# Tuning a minibinder against a histidine phosphatase family protein

The target is a histidine phosphatase family protein from Alphaproteobacteria.

Target sequence: MTNMKRLILLRHAAANGAENGLNDRDRALTDIGYAEAGQQAKWLTAHSLIPQYALVSAALRARQTWGVMRKRLLSPPHEYQDALYLAEPGTLLEHVGSLPEQIETAILVAHNPGIEVLSRMLAGDAPNVDAMRDMARGYPTAGIAHFDIETETWEQIAISGVRLSGFARPYNEDD

Starting binder: QSSADELVSRVRKVIRRFRRALKDSGLSKSTKEKFARRFVKKLRRYMREWRREHPDDPEEAEKAVKIAEELLEEFLEEVEQ

Modelled complex:
Amino acid sequence: MTNMKRLILLRHAAANGAENGLNDRDRALTDIGYAEAGQQAKWLTAHSLIPQYALVSAALRARQTWGVMRKRLLSPPHEYQDALYLAEPGTLLEHVGSLPEQIETAILVAHNPGIEVLSRMLAGDAPNVDAMRDMARGYPTAGIAHFDIETETWEQIAISGVRLSGFARPYNEDD
Amino acid sequence: QSSADELVSRVRKVIRRFRRALKDSGLSKSTKEKFARRFVKKLRRYMREWRREHPDDPEEAEKAVKIAEELLEEFLEEVEQ
């Protein structure tokens, strides 16, 4: 058993704005959001970042983001959880910390500002200056931060040696 | 060098990282306070579990948890200013 875990933090892809009578939880991905999710799934595959488990917010836009991505990522087990909807960094961290120890690579699909603050906290003073700088420009929809974590257990992730290994934002073909 | 010293050092480091993340976030004061309070709540739970896992020297473990708790209280007070 290695003492390394890999965590992928994904902000859901672009979604429609608020509308009268529509709960925020029910906002769906735009056409651009679907394209972003597909692009980022290809990026993860190309970088050998295949999750063994996915923790996904129960919000429609997060479920749709994962739905686009899961086939390309070899359809790992996943959970849709109400508790991850607009969750604060502490709640996000708690759910990651509850992952079974045999899971070595996991993805969390959630929302800003929680996902961005958690990613910045985990990055700390990481030596990957380029990823830190890119993430500092903002955490767009479908943005990915991924981390290598020196830990034997997911429970210890908050206080473990964490290394921001990269940051990926979706590309705009026309802009 | 002890596990107690390690706990305090890690909590201090985590607070520093979280303080920076909140500062750089551009979030409202009330949102920063909310995130800080909930984060501290999770750390307190971790510290209680850490104490249970270190029964061989309960006085040293309790001292470490007390120091860590003081760091967390100072952090919350800072955010709420």

All structures and effects here come from computational prediction, with nothing measured in a lab.

## 1. R10E

Binder Arg10, in helix 1, rests against target Ile159. What does reversing its charge with R10E do?

Prediction: The variant binds more weakly in the model and has no reliable pose. Glutamate may be a poor match for this acidic target surface.

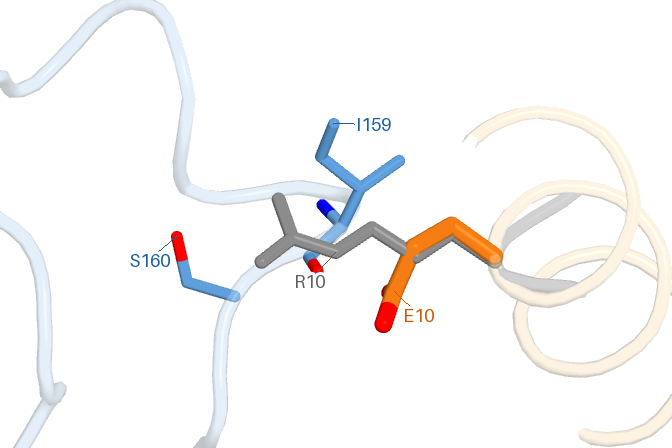
R10E overlaid on the parent's pose, with the old side chain gray, the new one orange, and target Ile159 and Ser160 blue. Dashes in these pictures mark polar contacts in a single prediction; the description keeps to bonds found in a majority of the models.

## 2. F35K

In helix 2, binder Phe35 contacts target Glu88, Pro89, Pro113, Gly114 and Val117. How does F35K fare?

Prediction: Computed affinity falls sharply, and the binder's placement becomes uncertain. This largely nonpolar patch probably prefers a ring to a charge.

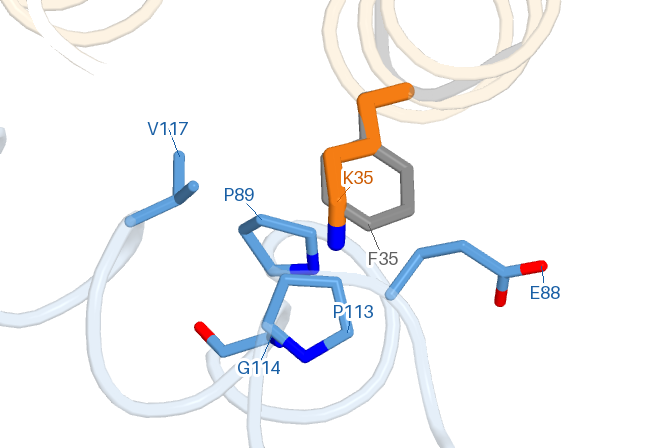
F35K overlaid on the parent's pose, by target Pro89, Pro113 and Val117.

## 3. V14F/L27F

Binder Val14 meets target Ile159, while Leu27, in a binder loop, meets target Pro113. What happens when V14F/L27F enlarges both?

Prediction: The pair is predicted to destabilize the complex. No dependable pose emerges; either ring might crowd its site.

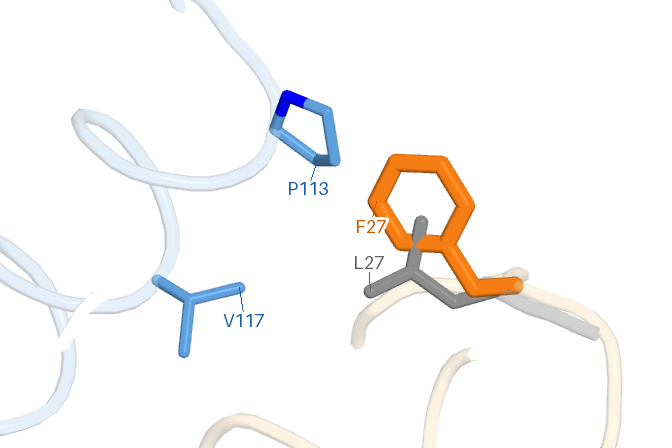
L27F superimposed on the parent's pose, near target Pro113 and Val117.

## 4. F35Y/R51L

F35Y/R51L adds a hydroxyl to the ring lying on target Pro89, Pro113 and Val117, and replaces binder Arg51, which lacks a lasting target contact. Which way does affinity move?

Prediction: Predicted affinity rises, and this variant becomes the parent. Binder Tyr35 keeps the ring's contacts, while Leu51 stays off the target. Binder Arg10 gains a hydrogen bond to the target's Ile159 backbone and binder Arg17 reaches target Met121, though binder Arg16 loses its salt bridge to target Asp125. The two mutations' contributions cannot be separated.

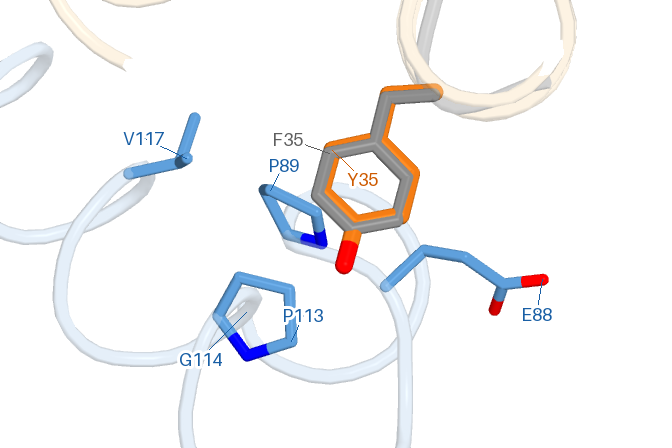
F35Y among target Glu88, Pro89, Pro113, Gly114 and Val117.

## 5. R10N/V14I/F18H

Binder Arg10 and Val14 touch target Ile159, and binder Phe18 lies against target Pro89 and Met121. What follows from R10N/V14I/F18H?

Prediction: Much weaker binding is expected, with no trustworthy pose. Losing the arginine's hydrogen bond and making the ring polar could both contribute.

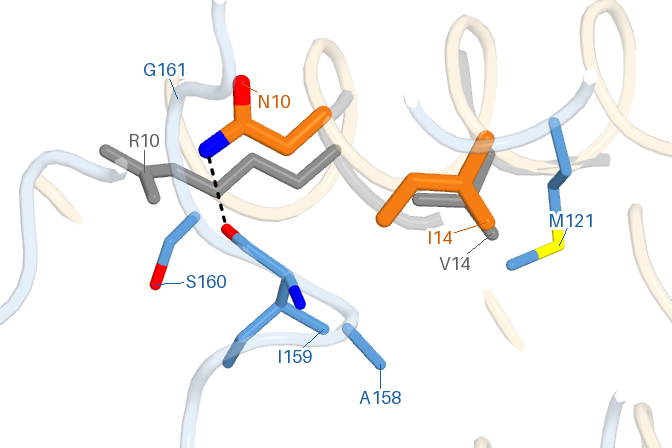
R10N and V14I near target Met121 and Ile159.

## 6. Y35H/F39W

Binder Tyr35 covers the patch around target Pro113, and binder Phe39 touches target Leu93 and Met121. How does exchanging rings through Y35H/F39W play out?

Prediction: The modelled complex is strongly destabilized and its arrangement unclear. Histidine may be too small and polar, tryptophan too bulky, or both.

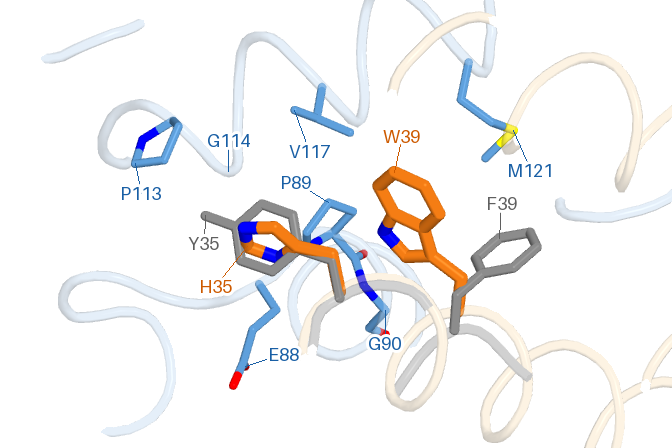
Y35H/F39W overlaid on the parent's pose, by target Pro89, Pro113 and Met121.

## 7. D24S

Binder Asp24, in helix 1, only grazes target Arg120. Does D24S matter?

Prediction: The variant is predicted to bind more weakly. Serine still grazes that arginine. Binder Arg16 and Arg20 gain salt bridges to target Asp125, while binder Tyr35 loses contact with target Gly114. These mixed changes offer no clear explanation.

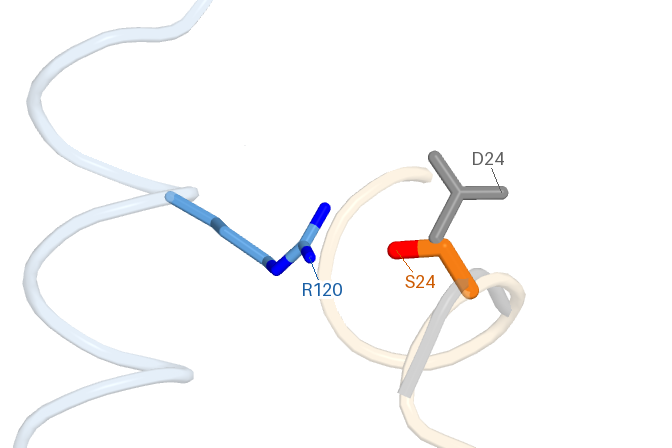
D24S beside target Arg120.

## 8. R10K/F18T/Y46I

Binder Arg10 hydrogen-bonds to target Ile159, binder Phe18 contacts target Pro89 and Met121, and binder Tyr46 brushes target Glu155. What does R10K/F18T/Y46I do?

Prediction: Modelled affinity drops steeply, leaving no credible pose. Threonine probably cannot fill the phenylalanine's space, although any of the mutations could be responsible.

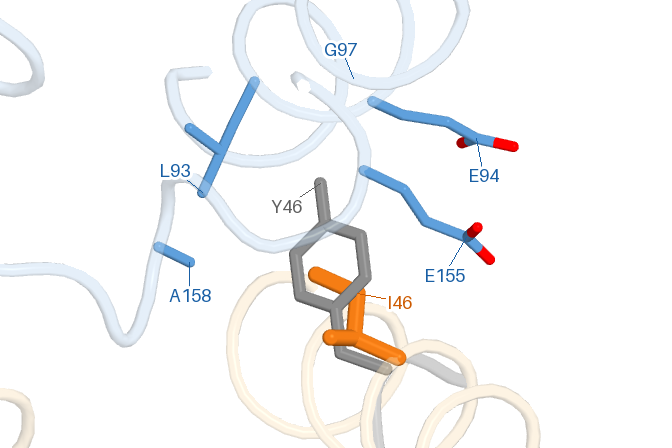
Y46I with target Leu93, Glu94, Glu155 and Ala158.

## 9. K42Y

Binder Lys42, in helix 2, touches target Gly90 and forms a salt bridge with target Glu94. What comes of trading its charge for a ring with K42Y?

Prediction: This variant is predicted to bind far more tightly and becomes the parent. The tyrosine keeps both neighbors and adds target Leu93 and Ala158, so broader packing likely outweighs the salt bridge. Binder Tyr35 now hydrogen-bonds to the target's Gly114 backbone and binder Arg38 meets target Thr91, while binder Arg10 loses its hydrogen bond.

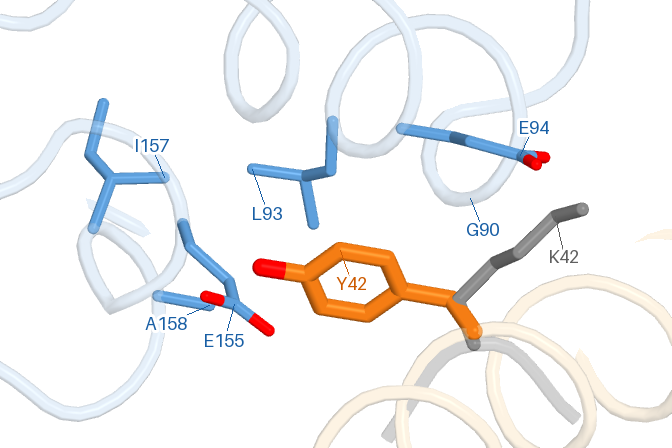
K42Y among target Gly90, Leu93, Glu94 and Ala158.

## 10. L22V/R38M

Binder Leu22 skims target Val117. Binder Arg38 contacts the target at Glu88 and Gly90, with a hydrogen bond to Thr91 and a salt bridge to Glu94. How does L22V/R38M compare?

Prediction: Computed affinity falls. Valine keeps the glancing contact, but methionine retains only target Glu88. The lost polar interactions are a plausible cause, though neither mutation is tested alone.

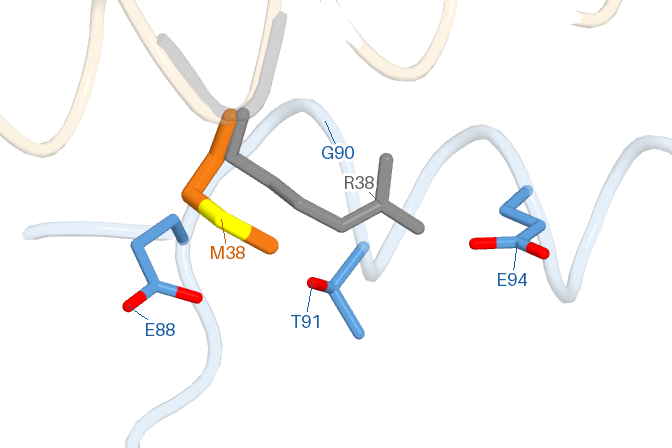
R38M near target Glu88, Gly90, Thr91 and Glu94.

## 11. R17Y/Y35L/Y46R

Binder Arg17 touches target Met121 and Gly124, binder Tyr35 fills the patch around target Gly114, and binder Tyr46 now meets target Glu155, Gln156 and Ile159. What is the effect of R17Y/Y35L/Y46R?

Prediction: The mutations are predicted to destabilize the complex greatly, and the binder sits differently. Its Tyr17 meets target Arg120, its Leu35 reaches only target Pro113, and its Arg46 has no consistent partner. Removing the two rings may cost the original pose its anchors.

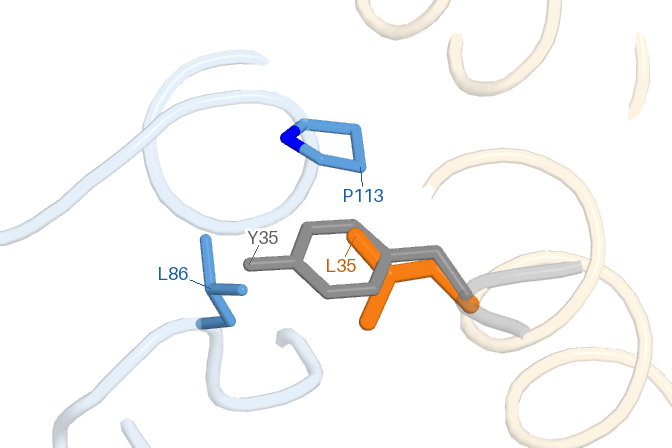
Y35L near target Leu86 and Pro113, with the parent overlaid on the new pose.

## 12. Y35K/Y42E

Binder Tyr35 lies on the target's proline patch, and binder Tyr42 against target Leu93 and Glu94. What if Y35K/Y42E makes both charged?

Prediction: Far weaker binding is predicted, without a well-defined pose. Aromatic packing is presumably lost, and the new glutamate may repel target Glu94.

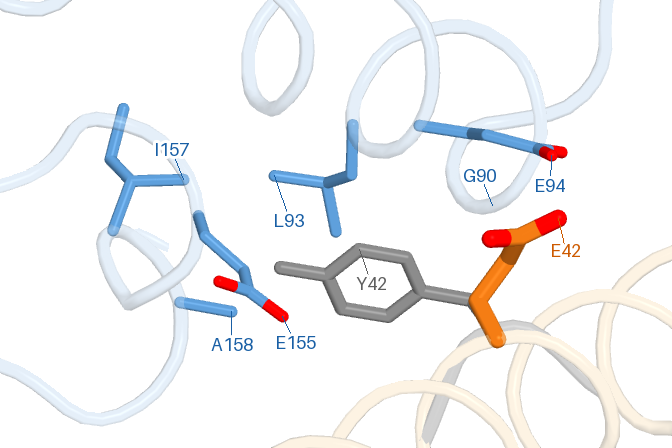
Y42E superimposed on the parent's pose, by target Leu93, Glu94 and Ala158.

## 13. R20Y/R38L/Y42H

Binder Arg20 has no persistent partner here, while binder Arg38 and Tyr42 both engage target Gly90 and Glu94. Where does R20Y/R38L/Y42H lead?

Prediction: Expected affinity falls a long way. Binder Tyr20 finds no steady contact, leucine keeps only target Glu88, and histidine only target Leu93 and Glu94. Binder Tyr35 also loses its packing and hydrogen bond with target Gly114, suggesting a looser fit along helix 2.

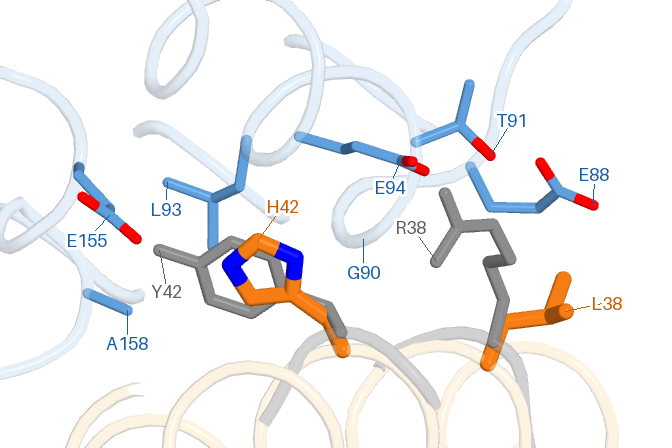
R38L and Y42H near target Glu88, Thr91, Leu93 and Glu94.

## 14. R45K/Y46L/E49K

Binder Arg45 pairs with target Glu94, binder Tyr46 contacts target Glu155, Gln156 and Ile159, and binder Glu49 sits close to that same Glu155. What does R45K/Y46L/E49K bring?

Prediction: The set is predicted to stabilize the complex and is carried forward. Binder Lys45 keeps the salt bridge, the leucine retains target Glu155 and Ile159, and binder Lys49 forms a salt bridge with target Glu155. Turning repulsion into attraction may help, but no variant isolates it.

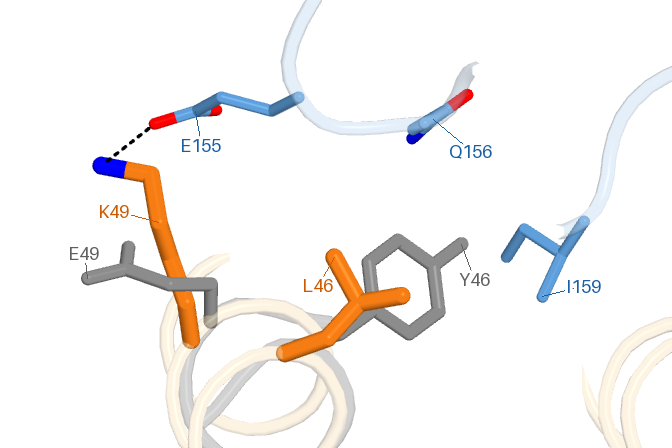
Y46L and E49K beside target Glu155, Gln156 and Ile159.

## 15. E53K

Binder Glu53 also lies near target Glu155. What does E53K do?

Prediction: Computed affinity is essentially unchanged, so the parent stays. The lysine forms a salt bridge with target Glu155, but binder Arg20 loses the one it makes in the parent to target Asp125, perhaps cancelling the benefit.

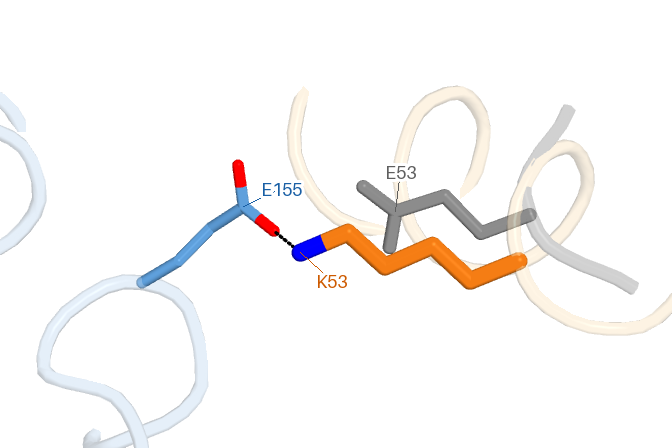
E53K beside target Glu155.

## What this target wants

The best design carries F35Y/K42Y/R45K/Y46L/E49K/R51L and is predicted to bind far more tightly than the start, with a confidently modelled interface.

Final binder: QSSADELVSRVRKVIRRFRRALKDSGLSKSTKEKYARRFVKYLRKLMRKWLREHPDDPEEAEKAVKIAEELLEEFLEEVEQ

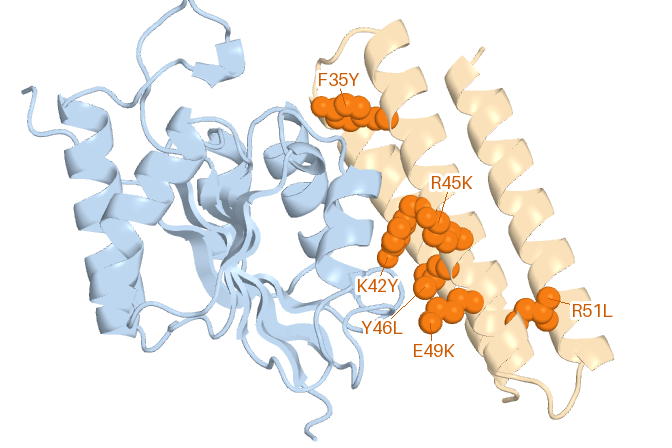
The final complex, with the target pale blue, the binder pale orange and mutated side chains as orange spheres.

The predictions favor an aromatic face on binder helix 2: Tyr35 on the target's Pro89, Pro113 and Val117 patch, Phe39 on target Leu93 and Met121, and Tyr42 reaching target Leu93 and Ala158. K42Y is the only gain traced to a single mutation.

Around that face, they favor positive charge, with binder Lys34, Arg38, Lys45 and Lys49 facing the target's Glu88, Glu94 and Glu155. Binder Arg10, Val14 and Leu46 cover target Ile159, and binder Phe18 supplies a nonpolar ring for target Pro89 and Met121.

They disfavor lysine at binder position 35, glutamate at 10 and serine at 24. Combined mutations also caution, less directly, against shrinking the rings at 18, 35 and 42, enlarging 14 and 27, or removing the charge at 38. An added salt bridge does not by itself ensure higher predicted affinity.